The binder, a nanobody, covers a β-sheet face of 30S ribosomal protein S6 from Phascolarctobacterium, where aromatic and aliphatic side chains lie among glutamates and lysines. Every effect on binding described here comes from a computed assessment of a modelled complex, and neither structures nor outcomes are measured.

Target sequence: MRKEYEMVFIVKPIEKKQFEVAIQKIENIITDNGDDIKVTERWGKKHIAYQINGFNEGLFAFIIFQAEDKTVKNLEKMINHTDEIIQNMIIRKEMESSKQLYRLK

Starting nanobody: QVQLQESGGGLVQAGGSLRLSCAASGIISDIYVMAWYRQTPGKQRERIAIIFNNGSTIYVDSVKGRFTISRDDAKNTMYLQMNSLIPEDTAVYYCNLLEVSGITREEFWGRGTQVTVSS

This is the structural model for those sequences.
């Protein structure tokens, strides 16, 4: 059964290419299981209030997706083996079934 | 700790307008996402609008073109301008904030404000 998730993740602030590669890895895991990405928002470089792995800033991204729990487990496994991703935070949303989202600006 | 307080709800005739406000206090990070949700009796809350750090906005189809989310960072206040209201917009409207620090993510909710649209 598919549920809606929100994810924030942080990539080392070394190269924009690493940021885009990390986003693509995450998106591929979601889509490879036939799951659905609702939003991918690039927040860019932000200060980290608390130092992570010696970094006081990172490249932040936000994703809303609808997926089976298996996909979330696969994401966590991949992230644990991906040095450029220094933090991730995934939550399951308890809400009415996903609605079509679209950007106005 | 973040606290959210909605205001501006009430009774309005179909075709009318309302502006909701969400005053936030206690924000400690400059990384947060705000959203409006609504809930009708017997249903789960529905996310209807999101505003991101960079000011970009996202809406569900049912409110597209009628509702506008905005933010006044100087006042730490988010707004929802609701135009061309229809009875189906009748709901309790909730303010939502996701605050992100480098080690934590916390979600906060307001108490809700009733909007009633009469035909």
């Amino acid at each position: 059964m598919r549920k809606e998730y929100e994810m924030v993740f942080i990539v080392k602030p070394i190269e924009k290419k690493q940021f885009e590669v990390a986003i693509q890895k995450i998106e591929n895991i979601i889509t490879d299981n036939g799951d659905d990405i609702k939003v991918t928002e690039r927040w860019g470089k932000k200060h980290i209030a608390y130092q992570i792995n010696g970094f006081n800033e990172g490249l932040f991204a936000f994703i809303i997706f609808q997926a089976e729990d298996k996909t979330v487990k696969n994401l966590e496994k991949m992230i644990n083996h991906t040095d450029e991703i220094i933090q991730n935070m995934i939550i399951r949303k308890e809400m009415e079934s996903s609605k079509q989202l679209y950007r106005l600006k | 700790q973040v606290q959210l307080q909605e205001s501006g709800g009430g009774l309005v005739q179909a075709g009318g307008s309302l502006r909701l406000s969400c005053a936030a206090s206690g924000i400690i990070s400059d990384i947060y996402v705000m959203a409006w949700y609504r809930q009708t009796p017997g249903k789960q809350r529905e996310r209807i609008a999101i505003i991101f750090n960079n000011g970009s906005t996202i809406y569900v189809d049912s409110v597209k073109g009628r509702f506008t989310i905005s933010r006044d960072d100087a006042k730490n206040t988010m707004y929802l301008q609701m135009n061309s209201l229809i009875p189906e917009d009748t709901a309790v409207y909730y303010c939502n904030l996701l605050e992100v620090s480098g080690i934590t993510r916390e979600e906060f909710w307001g108490r809700g404000t009733q909007v009633t649209v009469s035909s």

Residues are numbered sequentially along each chain, not by an antibody scheme. Each candidate carries replacements in the binder and is compared with the incumbent, the best design so far.

## Candidate 1: positions 33 and 52

With p.Val33His + p.Phe52Trp, predicted affinity falls. In the incumbent, CDR1 Val33 touches target Trp43, and CDR2 Phe52 lies against target Glu41, Trp43 and Phe62. The candidate cannot be placed reliably. Two larger side chains may crowd this patch, but their effects cannot be separated.

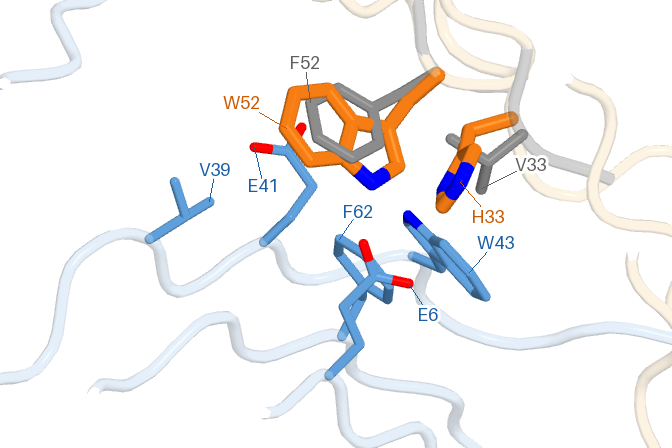
Replacements p.Val33His + p.Phe52Trp, overlaid on the earlier pose near target Glu41, Trp43 and Phe62, with old side chains gray, new ones orange and target residues blue. Here and below, any dashes link polar atoms that lie close in one sampled model; only those that persist from model to model count as bonds in the text.

## Candidate 2: position 98

The replacement p.Leu98Phe ranks lower. Leu98, in CDR3, rests against target Phe62, and with phenylalanine the binding mode becomes uncertain. The space may suit a flexible aliphatic chain better than a rigid ring.

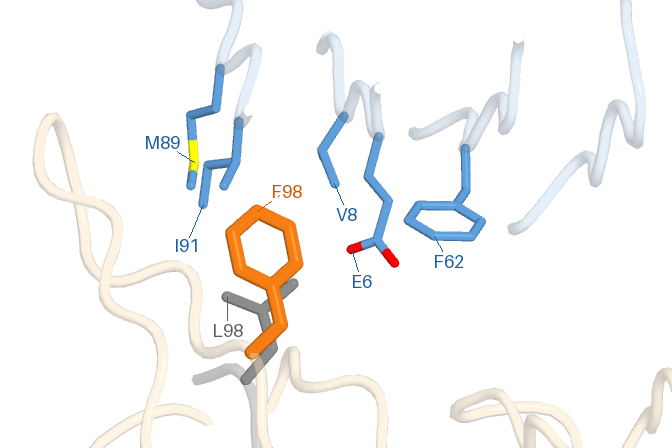
Replacement p.Leu98Phe near target Val8, Phe62 and Met89.

## Candidate 3: position 103

For p.Ile103Pro, the predicted effect is negative. CDR3 Ile103 only grazes target Gln87, yet the candidate has no dependable pose. So little contact is at stake that proline's restriction of the loop backbone is a likelier cause.

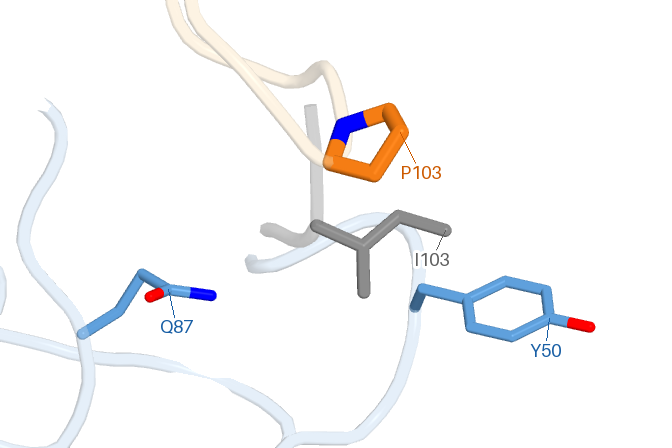
Replacement p.Ile103Pro, overlaid on the earlier pose beside target Tyr50 and Gln87.

## Candidate 4: positions 52 and 54

The CDR2 pair p.Phe52Leu + p.Asn54Gln ranks higher and becomes the incumbent. The pose shifts, and Leu52 exchanges target Trp43 for Val39 while keeping Glu41 and Phe62. Asn54 scarcely reached target Glu41, whereas Gln54 contacts both it and Trp43. Binder Asn53, Gln54 and Gly55 all gain backbone hydrogen bonds with target Glu41, suggesting a better-seated loop, though neither replacement can be credited alone.

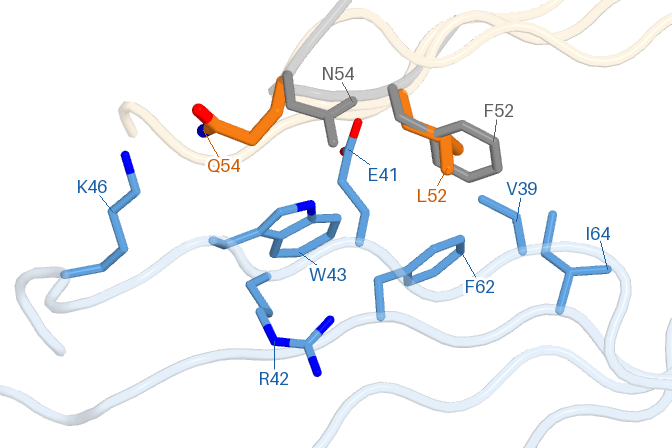
Replacements p.Phe52Leu + p.Asn54Gln near target Val39, Glu41, Trp43 and Phe62, with the old binder overlaid on the new pose.

## Candidate 5: position 53

Predicted affinity is essentially unchanged by p.Asn53Asp, which is not retained. Like asparagine, aspartate makes a backbone hydrogen bond with target Glu41 and touches Trp43. These contacts apparently do not need the side-chain amide.

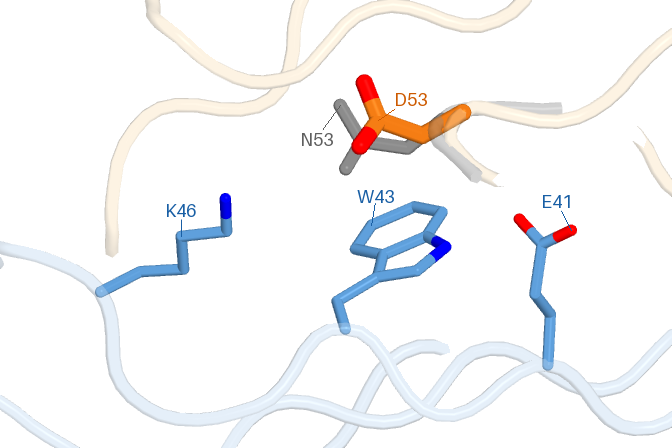
Replacement p.Asn53Asp beside target Glu41, Trp43 and Lys46.

## Candidate 6: position 105

In CDR3, p.Arg105Tyr is predicted to improve binding and is carried forward. Arg105 forms a salt bridge with target Glu6 but also sits near the positive Lys93. Tyrosine keeps the contacts with target Met89 and Ile91 and adds Val8. A ring on this hydrophobic patch, free of charge repulsion, plausibly outweighs the lost salt bridge.

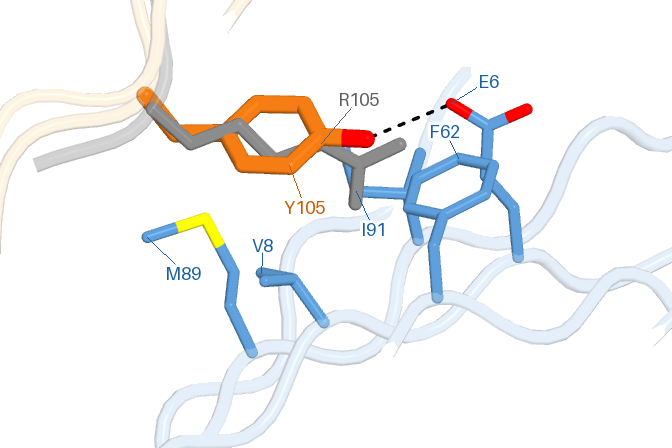
Replacement p.Arg105Tyr among target Glu6, Val8, Met89 and Ile91.

## Candidate 7: position 31

The calculation favors p.Ile31Leu, which joins the incumbent. Both CDR1 side chains touch target Trp43, Lys46 and Phe60. Elsewhere, binder Leu98 gains contact with target Phe62, and binder Val100 with target Trp43. Moving the branch point away from the backbone may let the neighboring loop settle closer.

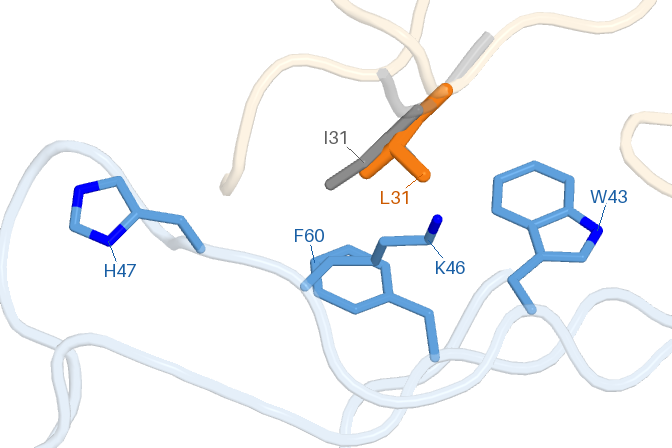
Replacement p.Ile31Leu beside target Trp43, Lys46 and Phe60.

## Candidate 8: position 103

On the updated incumbent, p.Ile103Pro again ranks lower. Proline trades contact with target Ile52 for Tyr50 and Gln87, and binder Ile58 loses target Ile64. As before, a constrained backbone may suit this loop poorly.

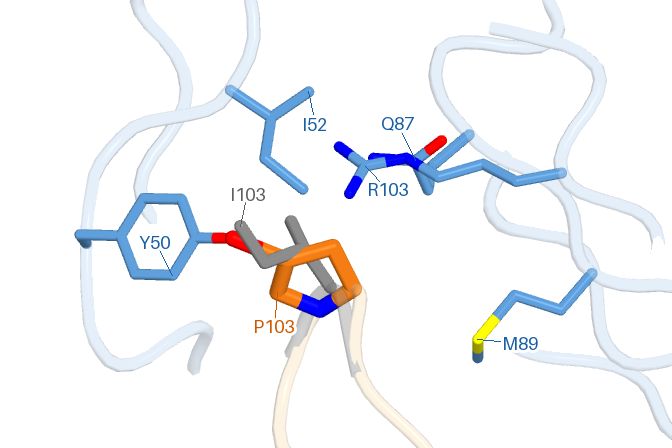
Replacement p.Ile103Pro near target Tyr50, Ile52 and Gln87.

## Candidate 9: position 55

Predicted affinity falls sharply with p.Gly55Leu. Gly55 makes one of CDR2's backbone hydrogen bonds with target Glu41, and the leucine candidate finds no reliable placement. The turn may need glycine's backbone freedom or lack room for a side chain.

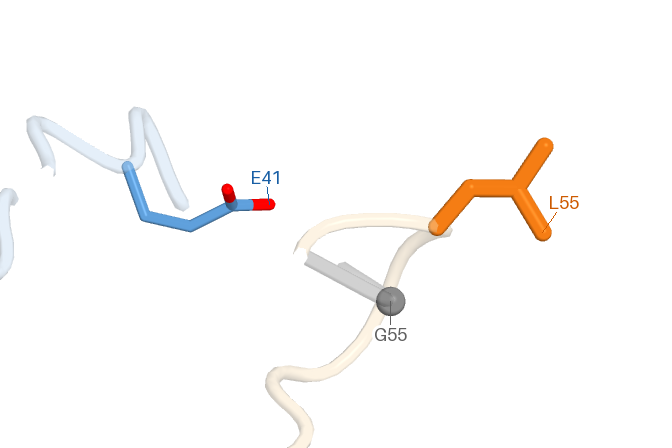
Replacement p.Gly55Leu next to target Glu41.

## Candidate 10: positions 55 and 98

The combination p.Gly55Ser + p.Leu98Phe is strongly disfavored. It alters the glycine bonded to target Glu41 and the leucine touching target Phe62, leaving the pose uncertain. Because p.Leu98Phe was already unfavorable alone, the cost of serine itself is unknown.

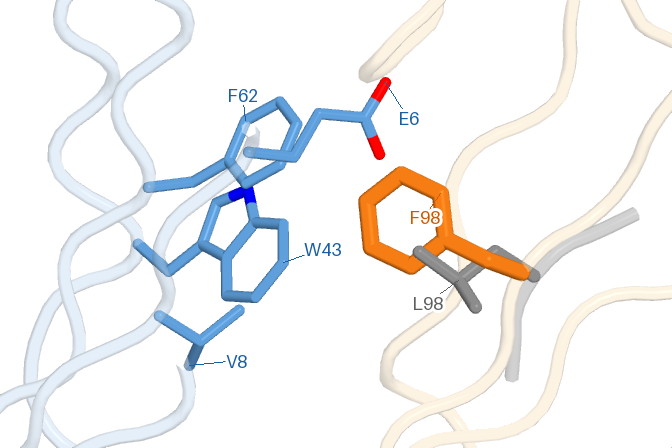
Replacement p.Leu98Phe near target Val8, Trp43 and Phe62.

## Candidate 11: positions 31 and 105

Together, p.Leu31Val + p.Tyr105Ile rank far lower. Val31 keeps target Trp43 and Lys46 but no longer reaches Phe60, while Ile105 keeps target Met89 and exchanges Ile91 for Val8. Binder Gly55 also loses its bond with target Glu41. Either smaller side chain may leave its patch underfilled.

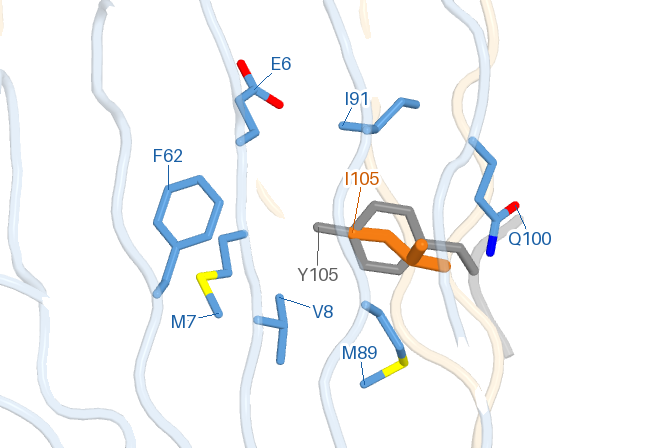
Replacement p.Tyr105Ile near target Val8, Met89 and Ile91.

## Candidate 12: positions 58 and 100

Predicted affinity rises with p.Ile58Tyr + p.Val100Ile, and both are kept. Ile58 touches target Lys38, Val39 and Ile64, whereas Tyr58 retains only Lys38. In CDR3, Val100 touches just target Trp43, and Ile100 adds Val8 and Phe62. Fuller hydrophobic packing there is a plausible explanation, but neither replacement is tested alone.

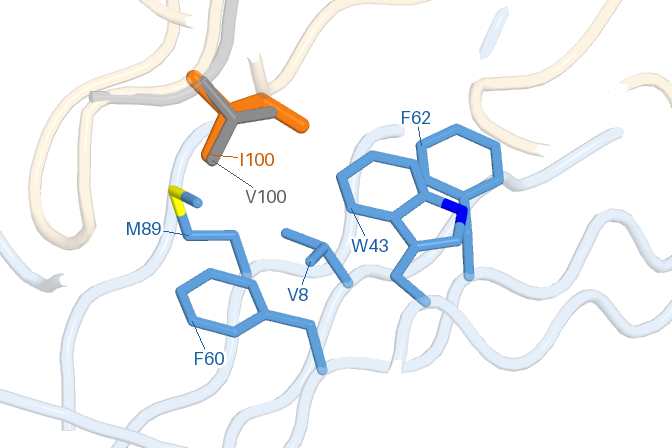
Replacement p.Val100Ile among target Val8, Trp43 and Phe62.

## Candidate 13: position 107

The predicted effect of p.Glu107Ser is neutral, and the incumbent stands. Serine gives up the salt bridge to target Lys93 and makes no persistent contact, while framework Arg47 of the binder comes against that lysine. The bridge seems to contribute little net benefit here.

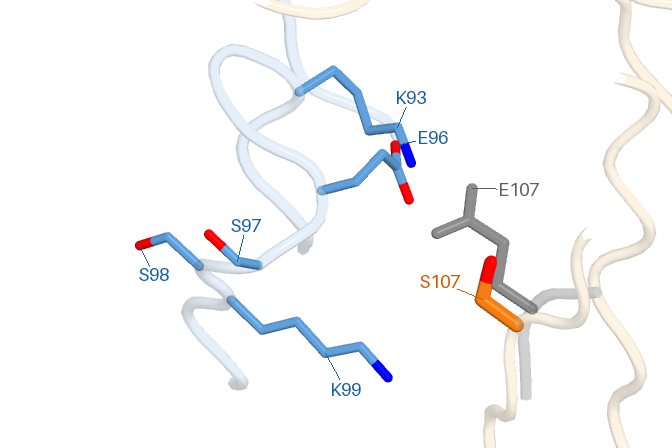
Replacement p.Glu107Ser near target Lys93, Glu96 and Ser98.

## Candidate 14: position 100

The replacement p.Ile100Asp is predicted to impair binding severely. Isoleucine nestles among target Val8, Trp43 and Phe62, and with aspartate no trustworthy pose emerges. Burying a carboxylate among these nonpolar groups would probably cost its hydration without compensation.

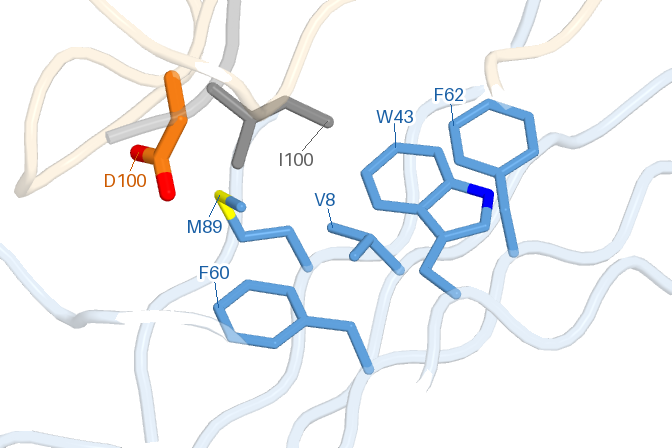
Replacement p.Ile100Asp, overlaid on the earlier pose near target Val8, Trp43 and Phe62.

## Candidate 15: positions 30 and 31

The calculation disfavors p.Asp30Glu + p.Leu31Tyr. Asp30 only brushes target Lys46, and Glu30 has no stable contact. Tyr31 keeps target Lys46 and hydrogen-bonds to the backbone of target His47, but loses Trp43 and Phe60. Leaving those aromatic partners may be the main cost, though the pair is not separated.

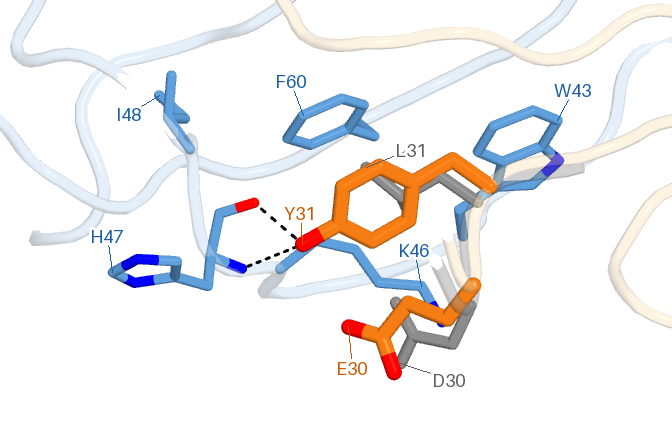
Replacements p.Asp30Glu + p.Leu31Tyr near target Trp43, Lys46, His47 and Phe60.

## Candidate 16: positions 58 and 103

For p.Tyr58Lys + p.Ile103Phe, the predicted effect is strongly negative. Position 58 moves from target Lys38 to Val39. Phe103 keeps target Ile52 and adds Tyr50 and Gln87, but lacks isoleucine's backbone hydrogen bond with target Tyr102. Binder Ile50 also loses target Ile64. Repulsion from target Lys38 or the lost bond could each contribute.

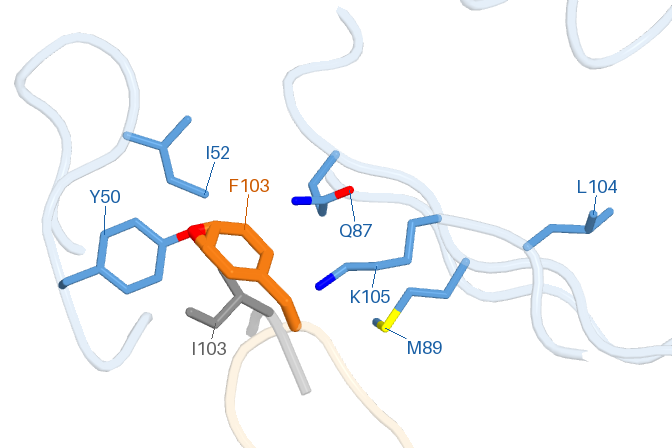
Replacement p.Ile103Phe near target Tyr50, Ile52 and Gln87.

## Candidate 17: positions 58 and 104

The candidate p.Tyr58Phe + p.Thr104Pro ranks lower. Phe58 adds target Val39 and Ile64 to Lys38, while Pro104 loses threonine's faint contacts with target Met89 and Tyr102. Binder Tyr105 gains target Val8 but loses Ile91 and a hydrogen bond to Glu6, and binder Leu98 loses target Phe62. Proline may disturb CDR3, although its effect is not isolated.

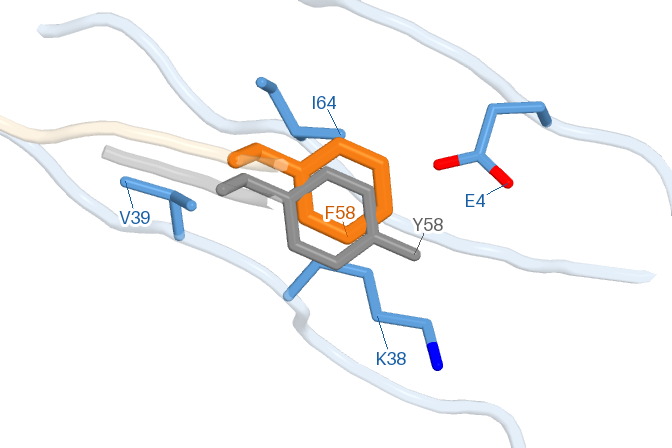
Replacement p.Tyr58Phe beside target Lys38, Val39 and Ile64.

## Candidate 18: position 50

With p.Ile50Glu, in CDR2, predicted affinity rises and the candidate becomes the incumbent. Glutamate keeps the contact with target Ile64 but brings a like charge near target Glu6, which loses its hydrogen bond with binder Tyr105. Binder Leu52 gains target Ile64, and binder Tyr58 gains target Val39 and Ile64. This repacking may compensate, but the glutamate's own contacts do not explain the gain.

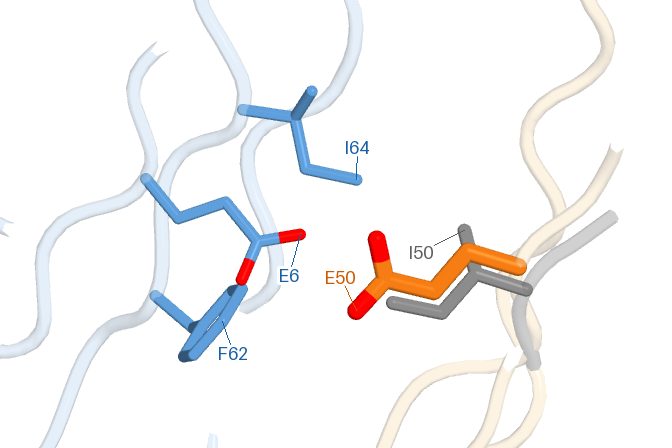
Replacement p.Ile50Glu near target Glu6, Phe62 and Ile64.

## The resulting design

The best design overall is candidate 18, carrying p.Ile31Leu + p.Ile50Glu + p.Phe52Leu + p.Asn54Gln + p.Ile58Tyr + p.Val100Ile + p.Arg105Tyr. It ranks far higher than the starting nanobody, and its interface is predicted with confidence.

Final sequence: QVQLQESGGGLVQAGGSLRLSCAASGIISDLYVMAWYRQTPGKQRERIAEILNQGSTYYVDSVKGRFTISRDDAKNTMYLQMNSLIPEDTAVYYCNLLEISGITYEEFWGRGTQVTVSS

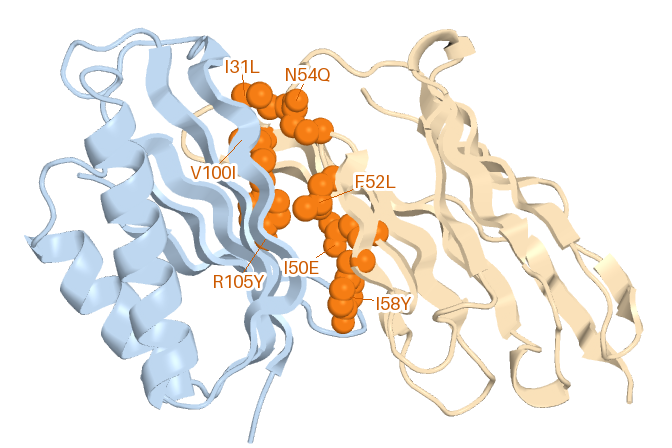
The whole final complex, with the target pale blue, the binder pale orange and side chains that differ from the start as orange spheres.

## What the target wants

The predictions favor medium-sized aliphatic side chains on the sheet's hydrophobic center: binder Leu31 against target Trp43 and Phe60, and binder Ile100 against target Val8, Trp43, Phe62 and Met89. They also favor a CDR2 whose backbone hydrogen-bonds with target Glu41, with Leu52 and Gln54 as a pair, glycine at 55, and either asparagine or aspartate at 53.

Near target Ile91, tyrosine is preferred to arginine at binder position 105. Binder Tyr58, favored only jointly with Ile100, covers target Lys38, Val39 and Ile64. Glutamate is favored at binder position 50 despite the nearby acid. Binder Arg47 forms salt bridges with target Glu4 and Glu6 but is never varied, while the bridge from binder Glu107 appears dispensable.

The calculations argue against aspartate at binder position 100, leucine at 55, phenylalanine at 98 and proline at 103. On the weaker evidence of paired replacements, they also discourage valine or tyrosine at 31, enlarging 33 and 52 together, lysine at 58 and proline at 104.